# Mutations in a nanobody against WalR

The target was the bacterial transcriptional regulatory protein WalR.

Target sequence, possibly a single domain: MTKKEIALLKLLIERRNEVVSREQILETVWGYDIYPSTRTVDNFILAFRKYFEVDPKIPQYFFSVRGVGYKFVCK

Starting nanobody, numbered sequentially along the chain: EVQLVESGGGTVQPGGSLRLSCEVSGTISGISQMGWDRQAPGKQRELVATIAFNGNTYYADSVKGRFAISRDKDKNTVYLEMNNLKPEDTAVYYCDVEKESDEGPSRVVSWGQGTQVTVSS

Predicted starting complex, target first:
Amino acid sequence: MTKKEIALLKLLIERRNEVVSREQILETVWGYDIYPSTRTVDNFILAFRKYFEVDPKIPQYFFSVRGVGYKFVCK
Amino acid sequence: EVQLVESGGGTVQPGGSLRLSCEVSGTISGISQMGWDRQAPGKQRELVATIAFNGNTYYADSVKGRFAISRDKDKNTVYLEMNNLKPEDTAVYYCDVEKESDEGPSRVVSWGQGTQVTVSS
């Protein structure tokens, strides 16, 4: 995993069971240089699903919240 | 193809309660979440609440603590319990189902026809 992927995964785990907005992810992982688009975040989540989910299209851990962001859910 | 039928809307006074129901039928393979959106006159449709098959929920800030989403696995039914209703909750409420997207967060793939909720002061 890249340094950015590890940083995002850490953020989601630290804030597990909470929705983190795509903007908060950008600010936390990339800092106040805000040029990367929210699509960069979406691509990282897709990669996490391919790596960790049994079925990436029906995730059990990396959930979307329409218009807001993503949530990592653990038992 | 998925069909959604909402019910339970009505008119209540401020502080009142309603329970919406959504019966989901048809082919539900690939659906990741179910939920409720609402649209007030002259406004854009907004997300109210979602529930995943594993029970994970999300609520819009405007309804947290007042609304509760749940589902009955045996009947493929999704519920929205609405308490302490306010005039600003007045809208048509739509049941929806979502799939995960390759191009961003999940997307709605089917909507119900809507049920009116009116909170009159």
């Amino acid at each position: 995993m890249t340094k950015k992927e590890i940083a995002l995964l850490k953020l989601l785990i630290e804030r597990r069971n909470e929705v983190v907005s795509r903007e908060q992810i950008l600010e936390t992982v990339w800092g106040y240089d805000i040029y990367p688009s929210t699509r960069t975040v979406d691509n990282f989540i897709l990669a996490f699903r391919k790596y960790f989910e049994v079925d990436p299209k029906i995730p059990q851990y990396f959930f979307s919240v329409r218009g807001v962001g993503y949530k990592f859910v653990c038992k | 193809e998925v069909q959604l039928v909402e019910s339970g809307g009505g008119t209540v006074q401020p502080g009142g309660s309603l329970r919406l129901s959504c019966e989901v039928s048809g082919t539900i393979s690939g659906i990741s979440q179910m939920g409720w959106d609402r649209q007030a006159p002259g406004k854009q449709r907004e997300l109210v609440a979602t529930i995943a098959f594993n029970g994970n929920t999300y609520y819009a800030d405007s309804v947290k603590g007042r609304f509760a989403i749940s589902r009955d696995k045996d009947k493929n039914t999704v519920y929205l319990e609405m308490n302490n209703l306010k005039p600003e909750d007045t809208a048509v409420y739509y049941c929806d189902v979502e799939k995960e997207s390759d191009e961003g967060p999940s997307r709605v793939v089917s909507w119900g026809q809507g049920t009116q909720v009116t909170v009159s002061s």

All structures were computer models of the complex, and all outcomes were predictions drawn from them rather than measurements.

## Step 1: E103A

E103, in the nanobody's CDR3, only grazed target R39. Cutting it back to alanine was predicted to be harmless but brought no gain, so the starting design remained the baseline. A103 hydrogen-bonded to R39 through its backbone, while binder E98 lost its packing against target R66. The glutamate at 103 had probably contributed little.

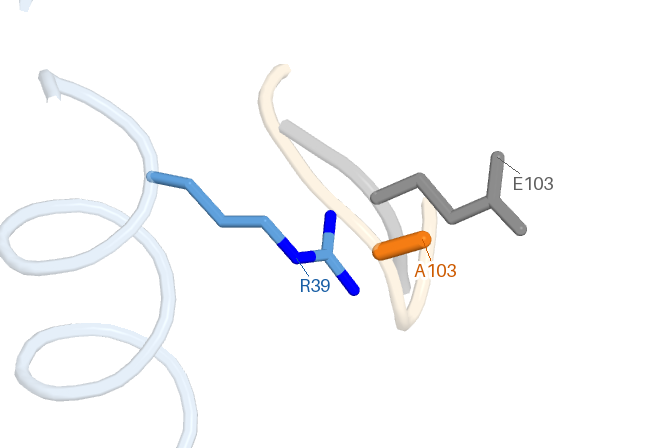
E103A beside target R39, with the old side chain in gray, the new one in orange and the target in blue. These views use one predicted model apiece and draw its polar contacts as dashes; only those that persist from model to model count as bonds in the text.

## Step 2: G30F

G30 in CDR1 lay at the fringe of target K57 and I58. Predicted binding was essentially unchanged with phenylalanine, and the mutation was dropped. The ring found no lasting partner on the target, which may explain why the added bulk achieved nothing.

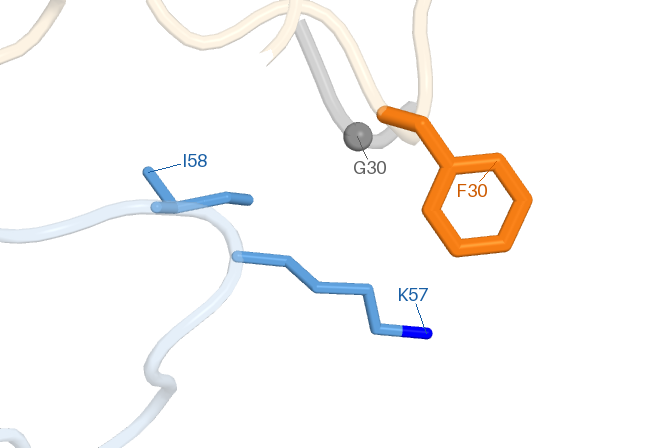
G30F with target K57 and I58.

## Step 3: S32E

CDR1 residue S32 made marginal contact with target K57 and P59. Glutamate was predicted to be neither helpful nor harmful, and serine stayed. E32 merely brushed target K57, I58 and P59, forming no salt bridge despite the nearby lysine.

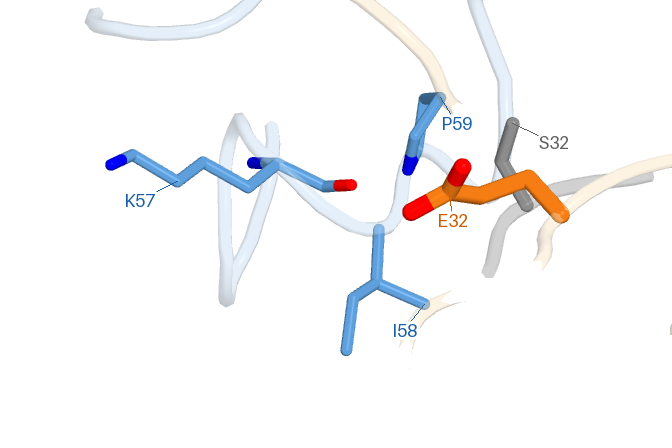
S32E near target K57, I58 and P59.

## Step 4: N54Y

N54 in CDR2 hydrogen-bonded to the backbone of target Q60 and rested against target F63. Tyrosine was predicted to stabilize the complex, and this variant became the baseline.

Y54 lay across target I58, P59 and Q60, and its binder neighbor F53 also reached I58. The broader nonpolar contact plausibly outweighed the loss of the hydrogen bond and of some packing elsewhere.

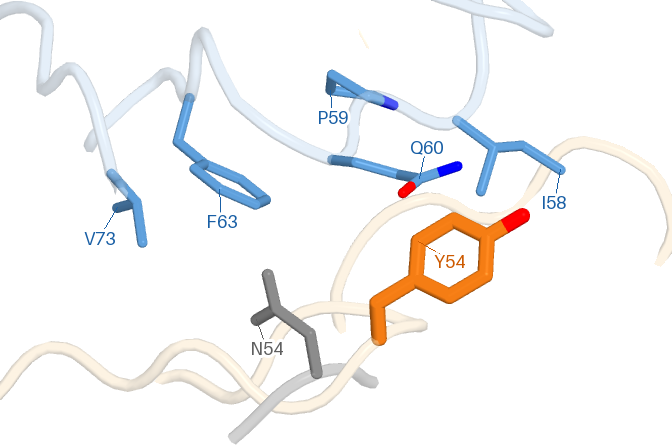
N54Y among target I58, P59, Q60, F63 and V73.

## Step 5: F53Y+Y54N+E98Q+R107K

In CDR2, F53 touched target I58, and Y54 covered target I58 through Q60. In CDR3, E98 formed a salt bridge with target R66, which binder R107 only skimmed. Together the mutations left predicted binding about the same, and none was kept.

Y53 still met I58, N54 recovered its hydrogen bond to Q60, and Q98 touched R66 without a salt bridge. Binder D102 gained contact with target L46. Other changes may have offset the removal of Y54, but their effects could not be separated.

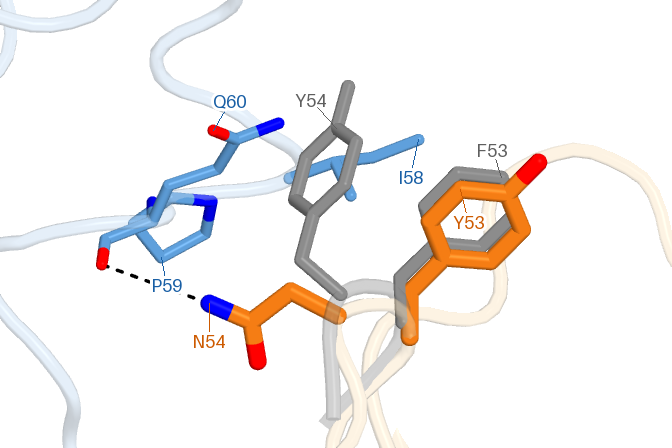
Y54N and F53Y with target I58, P59 and Q60.

## Step 6: E98D

Binder E98 both leaned against target R66 and paired with its charge. The shorter aspartate was predicted to be harmful, so E98 was retained. D98 preserved both interactions, and binder E100 gained contact with target K57, so the contacts did not explain the decline. A shorter reach may have made the geometry less favorable.

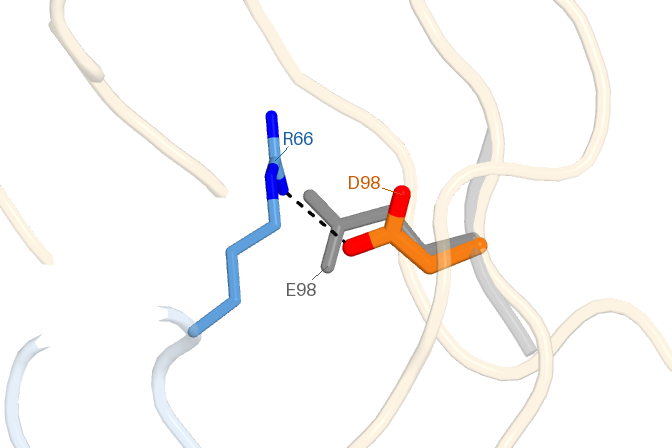
E98D next to target R66.

## Step 7: A52V+F53W+E98Y+D102E

Binder A52 sat against target F63, F53 against target I58 and E98 against target R66, while D102 lightly touched target R39 and L46. Predicted binding was greatly reduced, and the set was discarded.

The variant could not be placed reliably on the target. Every mutation enlarged a side chain, making crowding a possible cause, but no single one could be blamed.

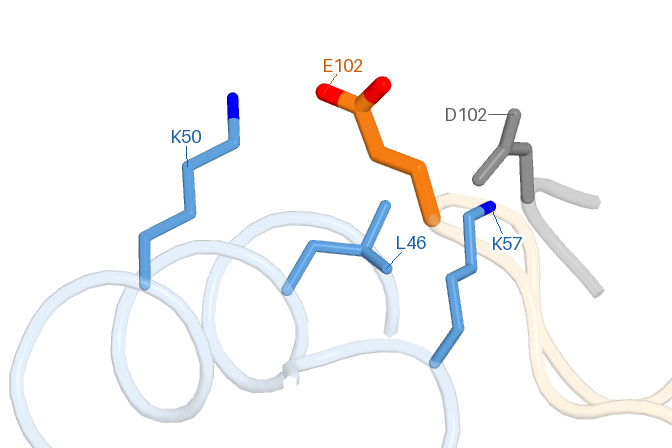
D102E with target L46, K50 and K57, shown with the variant laid onto the earlier design's pose.

## Step 8: Q33Y

Q33 in CDR1 hydrogen-bonded to the backbone of target S64. Predicted binding improved with tyrosine, which joined N54Y in the baseline.

Y33 kept that hydrogen bond and added packing against target F63 and S64. Binder S32 and E100 also engaged target K57, although binder N56 lost contact with target V73. Tyrosine probably suited this spot because it offered a ring for the nonpolar surface while still satisfying the backbone.

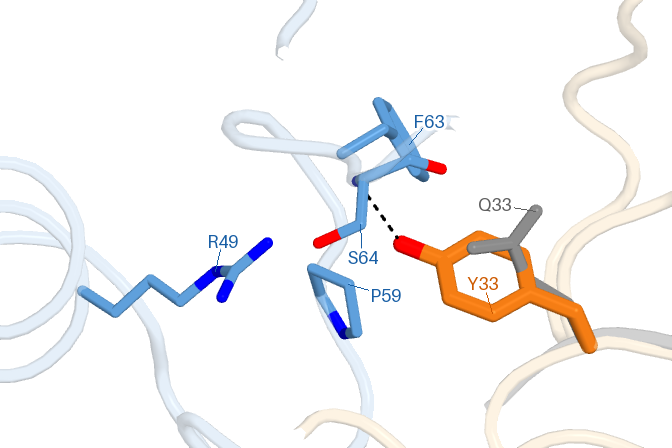
Q33Y with target R49, P59, F63 and S64.

## Step 9: Y58V

Y58 in CDR2 spanned two target valines, V19 and V65. Replacing it with valine was predicted to destabilize the complex, and the baseline stood. V58 reached only V65, suggesting that this patch needed size as well as hydrophobicity.

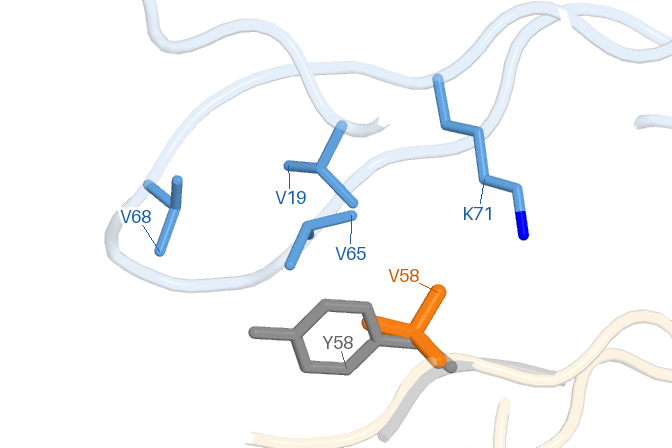
Y58V near target V19, V65, V68 and K71.

## Step 10: E98Q

Binder E98, still salt-bridged to target R66, was changed to glutamine, this time alone. The mutation was predicted to be harmless, though it was not adopted here. Q98 made only faint contact with R66, so this salt bridge appeared dispensable. Taken with E98D, the result suggested that length mattered more than charge at this position.

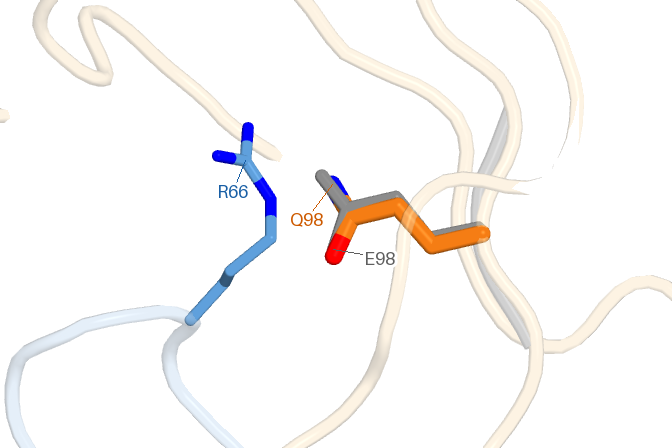
E98Q beside target R66.

## Step 11: E100Y

E100 in CDR3 formed a salt bridge with target R49, hydrogen-bonded to target S64 and lay against R49, K57 and P59. Tyrosine was predicted to be very harmful and was rejected. No dependable binding arrangement emerged. A bulky, neutral ring presumably could not replace a carboxylate serving two polar partners.

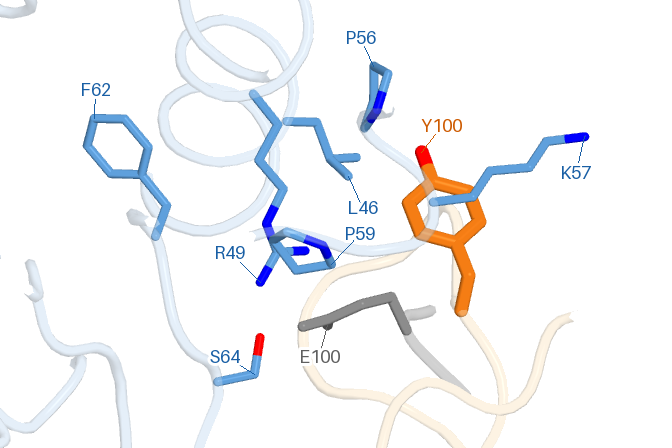
E100Y with surrounding target residues, including R49, K57, P59 and S64.

## Step 12: I31N+Y33W+Y54E+S106V

Binder Y33 engaged target F63 and S64, and Y54 covered target I58 and Q60. Binder I31 was only loosely in touch with I58, as was S106 with target S64 and R66. The combination was predicted to destabilize the complex severely and was not carried forward.

The model was too uncertain to assign new contacts. Replacing both recently gained tyrosines was a plausible cause, although no mutation was tested separately.

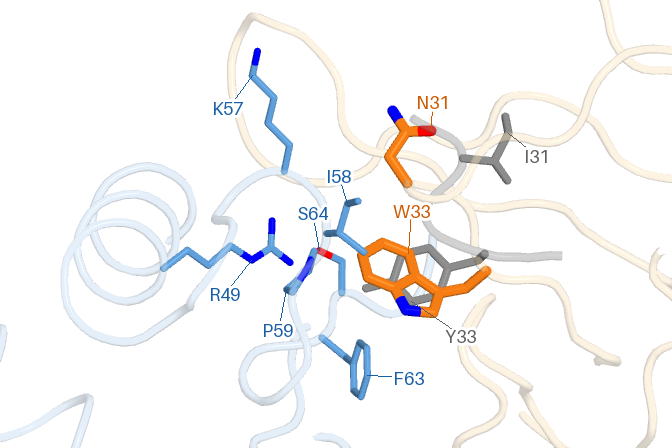
Y33W and I31N with target R49, K57, I58, P59, F63 and S64.

## Step 13: E103D

Binder E103 hovered at the edge of target R39 and D42. With aspartate, predicted binding was about the same, and the baseline was retained. D103 touched those residues just as lightly. As with E103A, the side chain seemed to matter little.

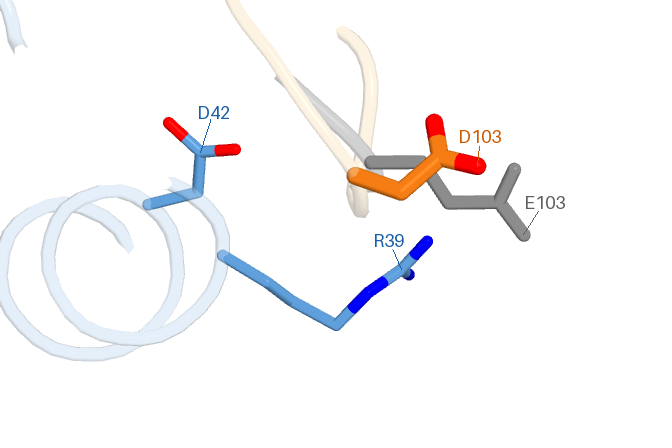
E103D near target R39 and D42.

## Step 14: N56L

N56 in CDR2 rested on target F63 and hydrogen-bonded to target K71. Leucine sharply reduced predicted binding and was set aside. The nanobody had no trustworthy placement in the model. Leucine is close to asparagine in size but its side chain cannot accept a hydrogen bond, so K71 may have needed a polar partner.

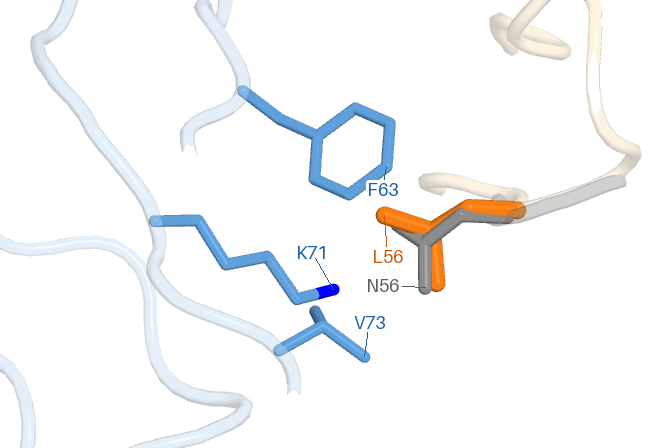
N56L with target F63, K71 and V73.

## Step 15: Y58K

Binder Y58, which covered target V19 and V65, was next changed to lysine. This was predicted to be highly harmful, so tyrosine stayed. The contacts of K58 could not be established. A flexible, charged chain would probably cover the valines poorly and might be repelled by nearby target K71.

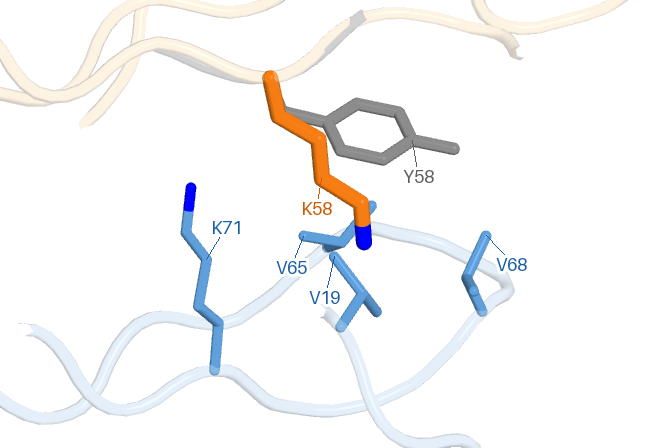
Y58K with target V19, V65, V68 and K71, shown with the variant superimposed on the earlier design's pose.

## Step 16: N56E+E98Q+G104E+R107S

Binder N56 contacted target F63 and K71, and E98 paired with target R66. Further along CDR3, the G104 backbone hydrogen-bonded to target D42, and R107 grazed R66. The set was predicted to be helpful, and all four mutations entered the baseline.

E56 formed a salt bridge with K71 and nestled against target F63, K71 and V73, while Q98 hydrogen-bonded to R66. E104 only brushed target L46, and S107 had no persistent partner. Other CDR3 contacts shifted: D102 gained target P56 and K57, E100 lost target P59, and P105 left target R22 and Y70.

The new charge pair was an attractive explanation, consistent with N56L and with the neutral result for E98Q alone. However, N56E was never isolated, and the changes in CDR3 may also have contributed.

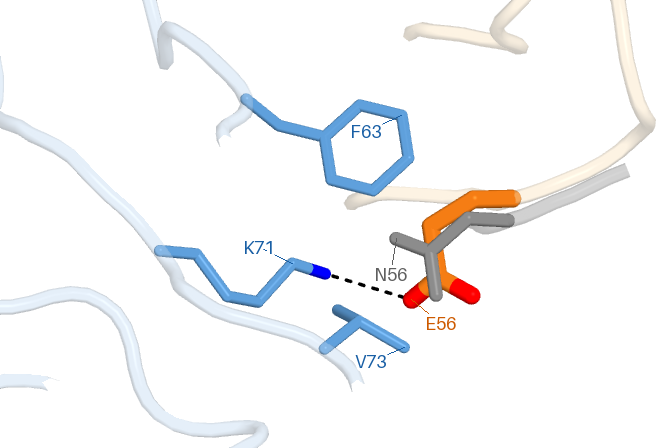
N56E with target F63, K71 and V73.

## Step 17: D96W

D96 in CDR3 formed a salt bridge with target R66. Predicted binding was reduced with tryptophan, and aspartate was kept.

W96 scarcely reached R66. Binder L47 lost contact with that arginine, S32 lost its hydrogen bond to target K57, and E100 lost packing against target R49. New contacts with target F63 and P59 apparently did not make up for these losses and the missing charge pair.

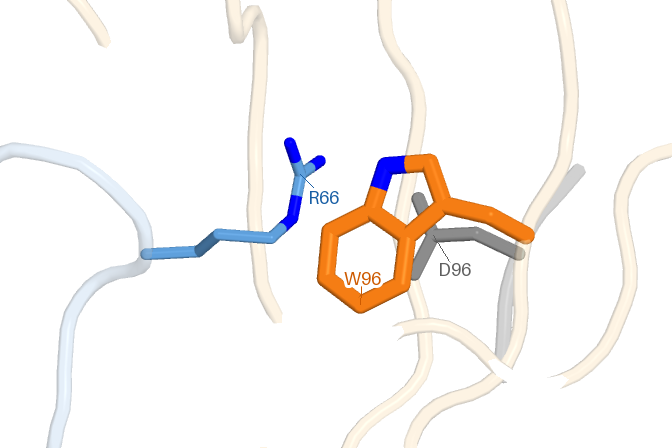
D96W beside target R66.

## Q33Y+N54Y+N56E+E98Q+G104E+R107S

The best design came from step 16 and included the mutations from steps 4 and 8. Its predicted binding was greatly improved over the start, with moderate confidence in the modeled interface.

Final sequence: EVQLVESGGGTVQPGGSLRLSCEVSGTISGISYMGWDRQAPGKQRELVATIAFYGETYYADSVKGRFAISRDKDKNTVYLEMNNLKPEDTAVYYCDVQKESDEEPSSVVSWGQGTQVTVSS

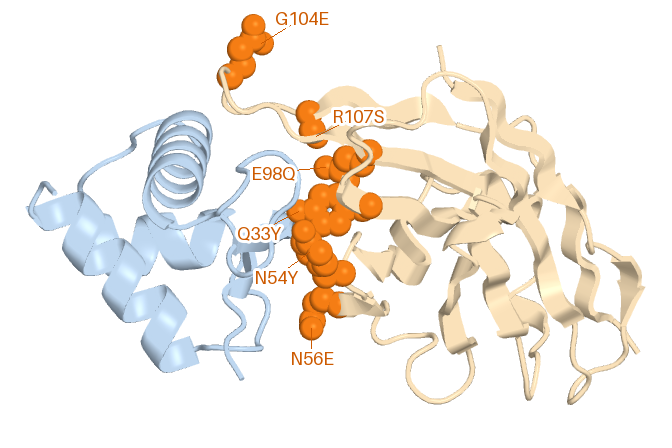
The whole final complex, with the target in pale blue, the binder in pale orange and the side chains that differ from the start as orange spheres.

## What the predictions favored against WalR

The predictions favored tyrosines at three binder positions: 33 against target F63 and S64, 54 against target I58 and Q60, and 58 across target V19 and V65. Support was less clear at 54, where a combination that restored asparagine did about as well.

Around these rings, the models favored acidic side chains facing the target's basic ones: binder E100 with R49, D96 with R66 and, less certainly, E56 with K71. Framework D37 also paired with R66 but was never varied. Binder position 98 accepted glutamate or glutamine, while single mutations at the peripheral positions 30, 32 and 103 made little difference.

The changes to avoid, by these predictions, were aromatic replacements for binder D96 or E100, leucine at 56, valine or lysine at 58, and the shorter aspartate at 98. Enlarging positions 52, 53, 98 and 102 together was also strongly disfavored, as was the combination that replaced both Y33 and Y54.